Editing a minibinder against a MarR family regulator

We start with a 90-residue, four-helix minibinder, modelled on its target, a MarR family transcriptional regulator from Gammaproteobacteria. Every structure and every change in binding here is a prediction, and none is a measurement.

The target: MSLKKRALNCTSDKKYLTKKKQRNDTCPQFANRGQVLGWLNMKSQDILLLVKLICLGDLKVDDMVSNKTNSKLTGWLDESELDTELNHIDAIIESSGFYDHLFTLRGLSEELGFSKSEISKSLKRCIDVKLAKINRLTGRPEVNKRAFDEFITHGFKYVFPVKPSQVTRGIPTTFSAPVLQSKLLSAGDLKMVWPDPRGKDMGQAIEPLYKSVPFAVRRDGELYAYLALLDAIRMGNARESNLAIKMLKERLFQ

The starting design: MSEKRKRYMEELRRLLREFNRKFPDEFQIFLFYQKVPGIRRSETKGKEDKKLFEQFVKDFEKDAGIKDPELRKLLNKIYDLLYKLIVLKQ

Co-folded model of the target and the binder:
Amino acid sequence: MSLKKRALNCTSDKKYLTKKKQRNDTCPQFANRGQVLGWLNMKSQDILLLVKLICLGDLKVDDMVSNKTNSKLTGWLDESELDTELNHIDAIIESSGFYDHLFTLRGLSEELGFSKSEISKSLKRCIDVKLAKINRLTGRPEVNKRAFDEFITHGFKYVFPVKPSQVTRGIPTTFSAPVLQSKLLSAGDLKMVWPDPRGKDMGQAIEPLYKSVPFAVRRDGELYAYLALLDAIRMGNARESNLAIKMLKERLFQ
Amino acid sequence: MSEKRKRYMEELRRLLREFNRKFPDEFQIFLFYQKVPGIRRSETKGKEDKKLFEQFVKDFEKDAGIKDPELRKLLNKIYDLLYKLIVLKQ
């Protein structure tokens, strides 16, 4: 009955964290326990950062067309948001380093709507729990997609649960998000929304993972798609959560 | 930076603020497609700027479905400045 002792040596230097390969110490209990303890030190904005890094790393010209639905839903920019976008356009005009800029603390701060200091702290937490690393070839932060998938599938709804609340105006999330183009409308329930006075929809409020989510998803439709799936997962309704997990894996691992 | 280029940059900023104010939904689509040239310019080191600009305009307008004559007039001014600044490097 003491099978667990060797599982303690099943560390990050083995691919068993991805649950792929089996030697009899593919027992995920130790790796999952170590991951669960690390997950408890995360803040909800760390999820927003991780998803943004995934979106930036996967950014392809052909994939950008799929985000058009999001652009129609997010509406206006305020003056501060507009100034940020105009500075990006200036950077595009004046140099060819725009892509690398997006991975800097400043670039991420501009895109996600929280301070460079908070981005730096968030990135450190993500690296400490081994959900991210600095890619040695590019120098860019990079997400461990398999570790991220493991967290989302097994831990996320327990660490960052959410329940819908009062009806308000906002931006649709979960399967009512138009960016997902989901056919799963049959709930018959009200839409779910992130509260936002600039939103065009009414629905039950879902507290976003971070206050800047409405700002950030207006700028990035792929980020919107991920965050909508993550809300469906963390609400914990078994059928919808399982579908959202499947859809997330498909986006993540194409 | 030359005085001509500074004037173009300032006028472009003014037109883009007008674009956001009058046509915010189409401006969001514009911003989305604008990132494509920024990414590709990093890859091509500026050697394909005309091609990238033309592809941006084509893709943006296909997605946005430009119908409003006021927006068309505004976009033509914006395109003229972007072409001068990015392609002609004025």

The binder's first helix lies along a target helix, with M9 and L16 against the target's I93, L86 and I89, while arginines 5, 13 and 17 pair with its acidic side chains. The binder's second helix runs from the target's G75–L77 loop, past its V61 and M64, to its loop around S96. The third helix touches the target's K68, and the fourth gathers three hydrophobic side chains around the target's I93. Each mutant is compared with the baseline, the best design so far.

Mutant 1. We begin with L to Y at position 85, in the fourth helix, where the leucine rests on the target's I93. The predicted consequence is weakened binding. The model cannot place this mutant with confidence, so we have no new contacts to read. Perhaps a large aromatic ring with a polar tip fits poorly in this hydrophobic cluster. The leucine stays.

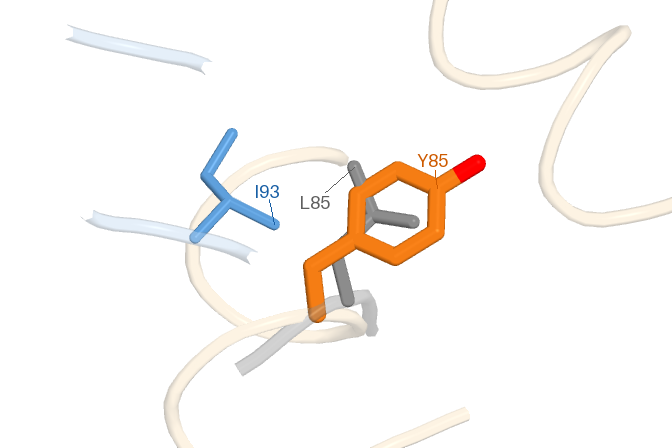
L to Y at binder position 85 beside the target's I93, with the old side chain gray, the new one orange and target residues blue. Dashes in these pictures mark polar contacts in a single prediction; a bond that most other predictions lack is treated as absent in the text.

Mutant 2. Take Q to F at position 34, in the second helix, where the glutamine only grazes the target's I89 and I92. In this variant, the computed interaction with the target is strengthened. The phenylalanine packs against both isoleucines, and the binder's L31 now reaches the target's I89 too. The likely reason is that a broad nonpolar ring covers this greasy patch better than an amide can. This becomes the baseline.

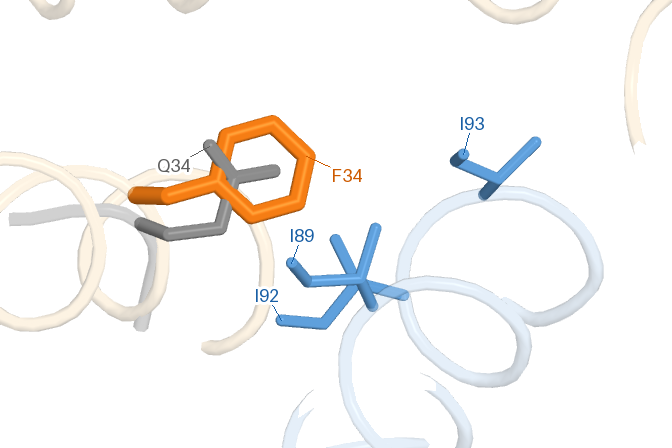
Q to F at binder position 34, with the target's I89, I92 and I93.

Mutant 3. Now N to F at position 20, in the first helix, where the asparagine lies against the target's L82. In models of the complex, the variant binds about as favorably as the baseline. The ring adds the target's L77 and E79 to that contact, but the binder's R17 loses its salt bridge to E79. The gain and the loss may cancel, and the baseline stands.

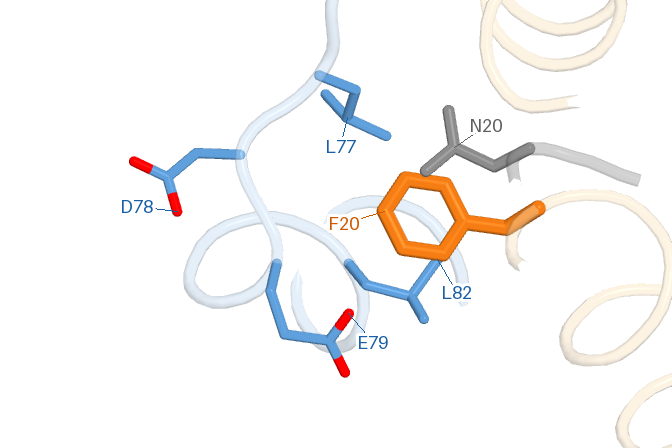
N to F at binder position 20, with the target's L77, D78, E79 and L82.

Mutant 4. Here we have Q to E at position 28, early in the second helix, where the glutamine leans on the target's L77. All told, the variant is expected to bind no differently. The glutamate just brushes the target's T74 and G75, so its new charge appears to find no firm partner. The edit is not kept.

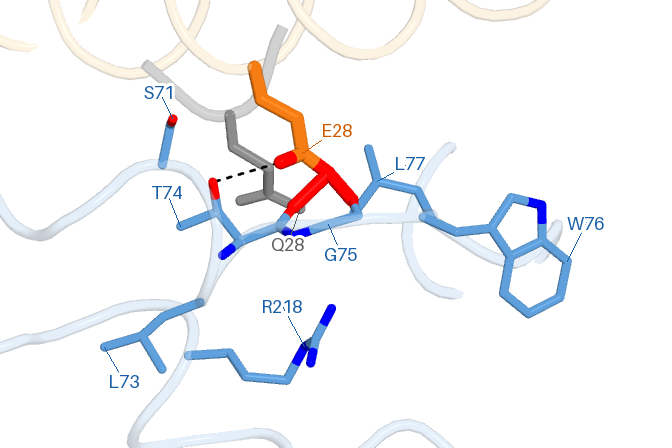
Q to E at binder position 28, with the target's T74, G75, W76 and L77 among the residues drawn.

Mutant 5. In the third helix comes D to N at position 59, where the aspartate hardly meets the target's V65. Grafting this onto the baseline leaves its predicted grip unchanged. The asparagine makes no lasting contact, which suggests that the charge at this edge position matters little. We keep the baseline.

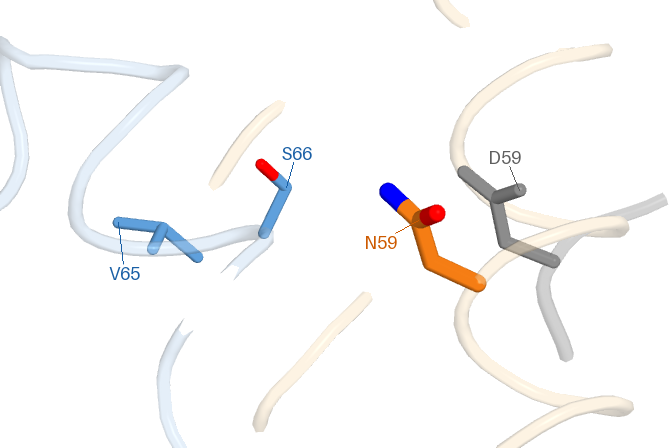
D to N at binder position 59, with the target's V65 and S66.

Mutant 6. This one combines Q to E at position 28, V to I at position 36 and D to E at position 63. In the baseline, these residues respectively touch the target's L77, touch its M64 and hydrogen-bond to its S71. The modelled consequence is preserved binding. E28 again only skims the loop, I36 spans the target's V61 and M64, and E63 forms a salt bridge with its K68. These look like one set of modest contacts traded for another, and none of the edits is kept.

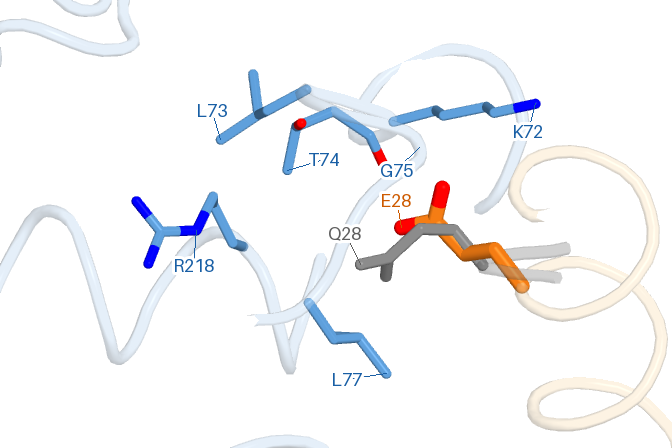
Q to E at binder position 28, with target residues including K72, T74, G75 and L77.

Mutant 7. Consider N to F at position 20, P to F at position 37 and R to K at position 40. The asparagine touches the target's L82, the proline has no steady partner, and the arginine lies on the target's V61. In this variant, the predicted interaction is strengthened. F20 covers the target's L77 and L82, F37 reaches its I92, and K40 stays on V61. Replacing a proline within a helix while adding hydrophobic contact is an appealing explanation, especially since F20 alone made no difference. But neither of the other edits is tested alone, so the credit goes to the group. All three enter the baseline.

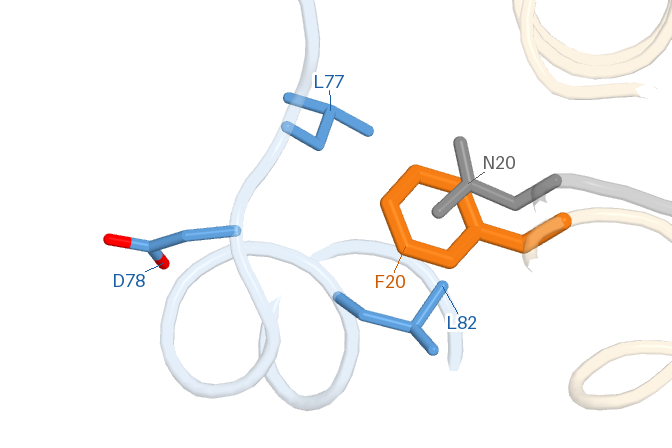
N to F at binder position 20, with the target's L77, D78 and L82.

Mutant 8. We turn to D to N at position 25, R to Q at position 41 and D to A at position 63. D25 touches the target's W76, and D63 has no stable contact in this baseline. R41 hydrogen-bonds to the backbone of the target's I92, I93 and S95 and rests on its S96. In the modelled complex, the variant binds about as well as the baseline. Q41 retains only the S96 contact, and neither N25 nor A63 engages the target. The binder's R5 picks up a hydrogen bond to the target's I93 backbone, which may partly compensate. The baseline stays.

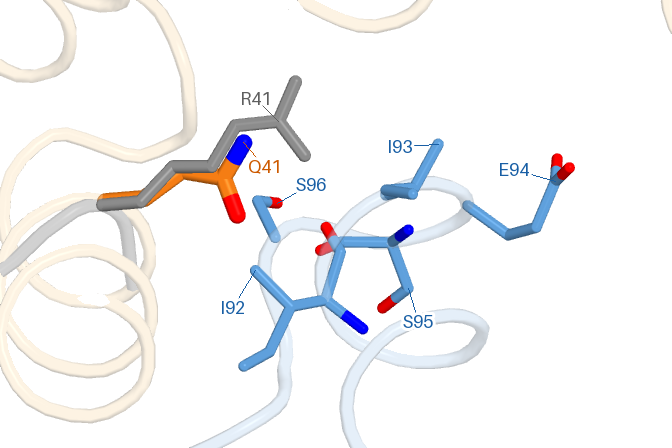
R to Q at binder position 41, with the target's stretch from I92 to S96.

Mutant 9. The edits are R to G at position 5, G to V at position 38 and G to Y at position 46. R5 forms a salt bridge with the target's E94. G38, in the second helix, grazes the target's I92 and F98, and G46, in a loop, grazes its S96. All told, the variant is predicted to bind much more weakly. V38 packs on I92 and F98, and Y46 hydrogen-bonds to the S96 backbone. Yet the salt bridge is gone, the binder's L31 loses the target's I89, and its F37 and R41 both lose I92. The valine may wedge the helices apart, or the glycine swaps may disturb the binder's fold; we cannot separate the three edits. All are dropped.

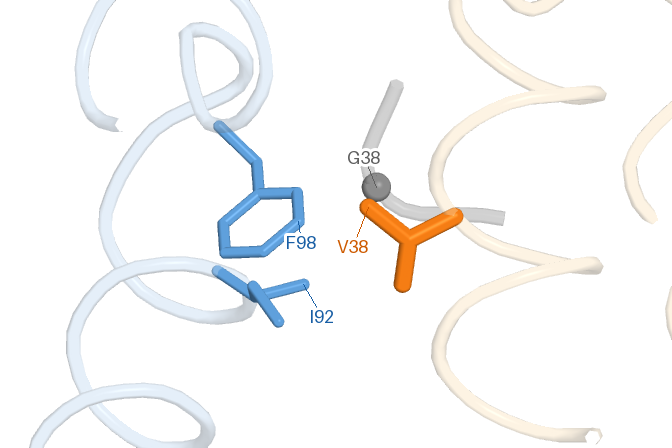
G to V at binder position 38, with the target's I92 and F98.

Mutant 10. Try D to K at position 25, where the aspartate, near the start of the second helix, touches the target's W76. Adding this to the baseline leaves its computed hold unchanged. The lysine has no steady contact, like the asparagine before it, so this position probably contributes little. We retain the aspartate.

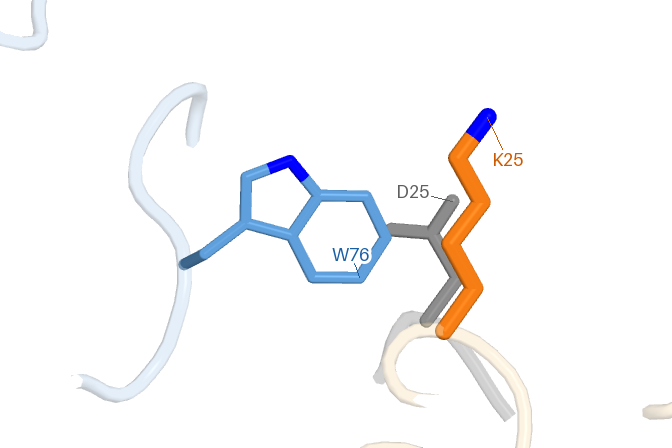
D to K at binder position 25, with the target's W76.

Mutant 11. Now come L to Q at position 16, L to Y at position 31 and L to V at position 85. The first leucine touches the target's L86 and I89, the second its E85 and I89, and the third its I93. The expected consequence is preserved binding. All those contacts survive, and Y31 adds a hydrogen bond to the target's H88, while the binder's K35 loses its salt bridge to E85. That may be an even trade. Valine is tolerated at 85 in this company, which fits the idea that tyrosine was too bulky or polar. The baseline stands.

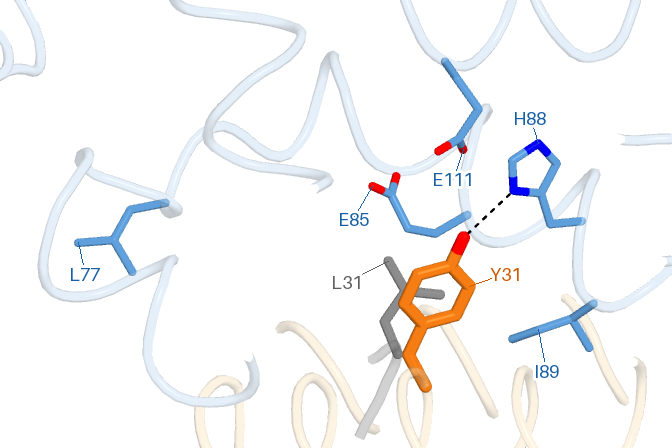
L to Y at binder position 31, with target residues including E85, H88 and I89.

Mutant 12. Late in the second helix we have E to D at position 43, where the glutamate scarcely touches the target's V61. In this variant, the modelled interaction is preserved. The aspartate forms a salt bridge with the target's K60, but the binder's I39 and K40 come off the target's M64 and V61. An ion pair at the rim probably just offsets the lost packing, and the edit is not kept.

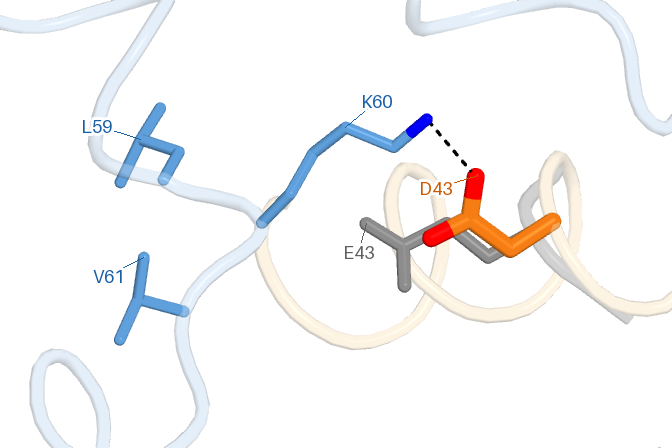
E to D at binder position 43, with the target's L59, K60 and V61.

Mutant 13. In the adjoining loop is K to T at position 45, where the lysine brushes the target's S96. In models, the variant binds as favorably as the baseline. The threonine makes no steady contact, and the binder's K40 swaps the target's V61 for a salt bridge with its D62. This edge seems able to rearrange at little cost. The lysine stays.

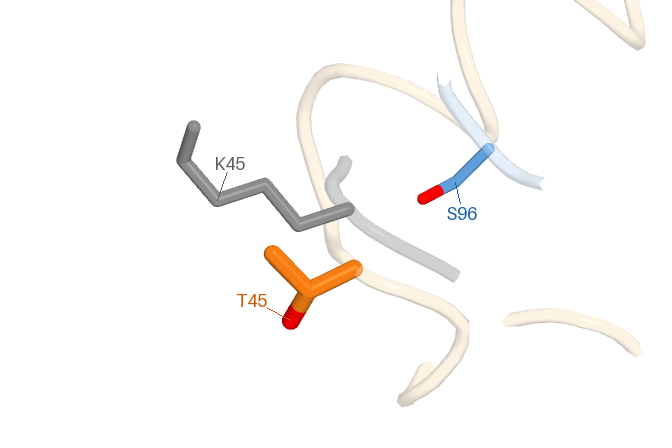
K to T at binder position 45, with the target's S96.

Mutant 14. Take D to N at position 63, in the third helix, where the aspartate has no consistent partner in the baseline. On balance, the variant is predicted to bind no differently. The asparagine finds no partner either. Together with the glutamate and alanine results, this suggests a permissive position. The baseline is unchanged.

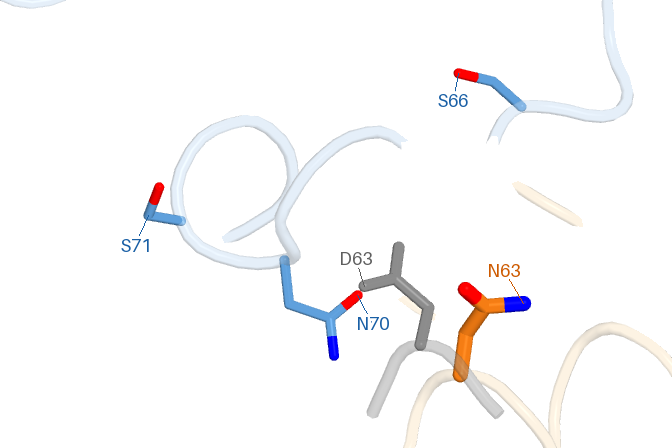
D to N at binder position 63, with the target's S66, N70 and S71.

Mutant 15. Here is R to E at position 13, in the first helix. The arginine packs on the target's L86, hydrogen-bonds to its N87 and forms a salt bridge with its D90. Grafting this edit onto the baseline leaves the predicted grip about the same. The glutamate keeps only a faint touch on L86, and the contacts do not explain why so much can be lost so cheaply. We keep the arginine.

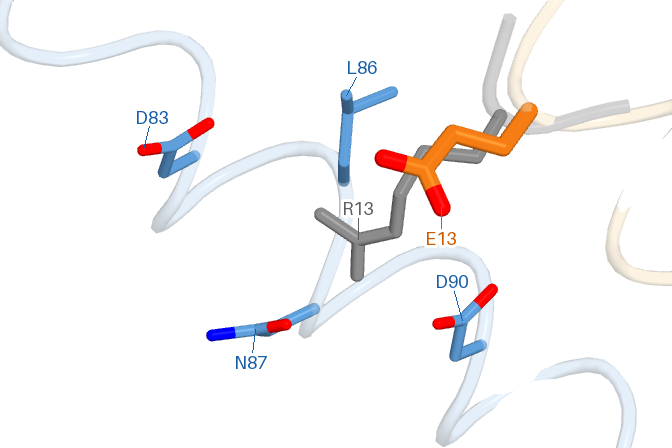
R to E at binder position 13, with the target's D83, L86, N87 and D90.

Mutant 16. We return to Q to E at position 28, where the glutamine now makes a hydrogen bond to the backbone of the target's G75. The predicted consequence is greatly strengthened binding. The glutamate hydrogen-bonds to the backbone of G75, W76 and L77 and packs against all three, while the binder's L31 gains the target's W76. A carboxylate is well suited to accepting bonds from a run of backbone NH groups. Why did the same edit make no difference twice before? The baseline has since acquired F20, F37 and K40, and F20, lying on the target's L77, may help position the loop, though that remains an inference. The edit is kept.

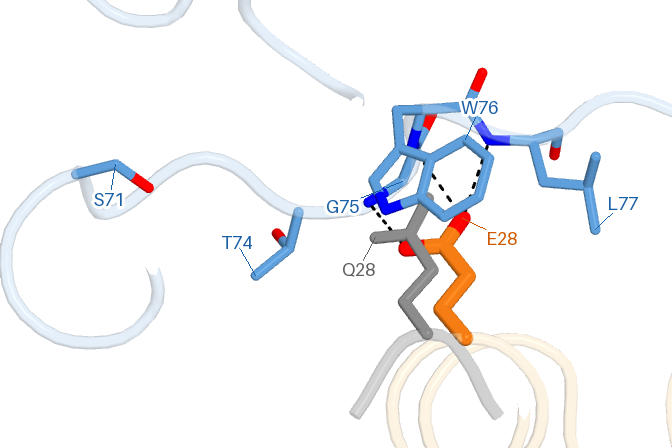
Q to E at binder position 28, with the target's S71, T74, G75, W76 and L77.

Mutant 16 is the best design overall, carrying F20, E28, F34, F37 and K40. It is predicted to bind far better than the start, and its interface is modelled with confidence.

The final design: MSEKRKRYMEELRRLLREFFRKFPDEFEIFLFYFKVFGIKRSETKGKEDKKLFEQFVKDFEKDAGIKDPELRKLLNKIYDLLYKLIVLKQ

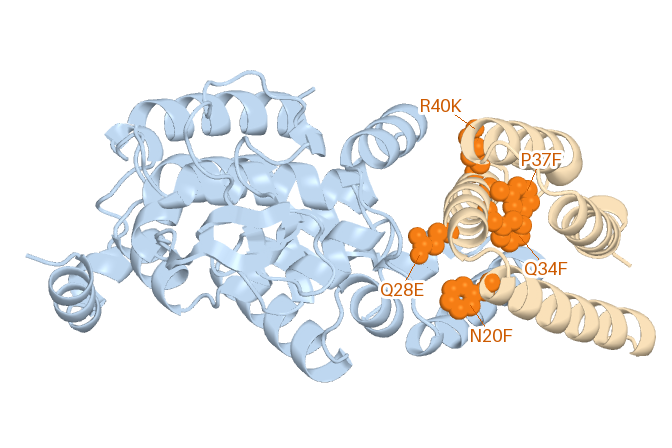
The whole final complex, with the target pale blue, the binder pale orange and the side chains that differ from the start as orange spheres.

So what does this target want? The predictions favor hydrophobic cover for its I89, I92 and I93, most clearly from phenylalanine at binder position 34, supported by aliphatic side chains at 82, 85 and 86. They favor glutamate at 28 against the backbone of the target's G75–L77 loop, but only once the group F20, F37 and K40 is in place. The best model also has the binder's F32, V36 and I39 around the target's M64, and its R41 and S42 bonded to the backbone around the target's S96. Arginines in the first helix suit the target's acidic face, although R13, like R41, can be replaced with little predicted cost. Changes at binder positions 25, 43, 45, 59 and 63 offer no evident gain. The predictions argue against tyrosine at 85, and against removing R5 while filling the glycine positions 38 and 46 with larger side chains.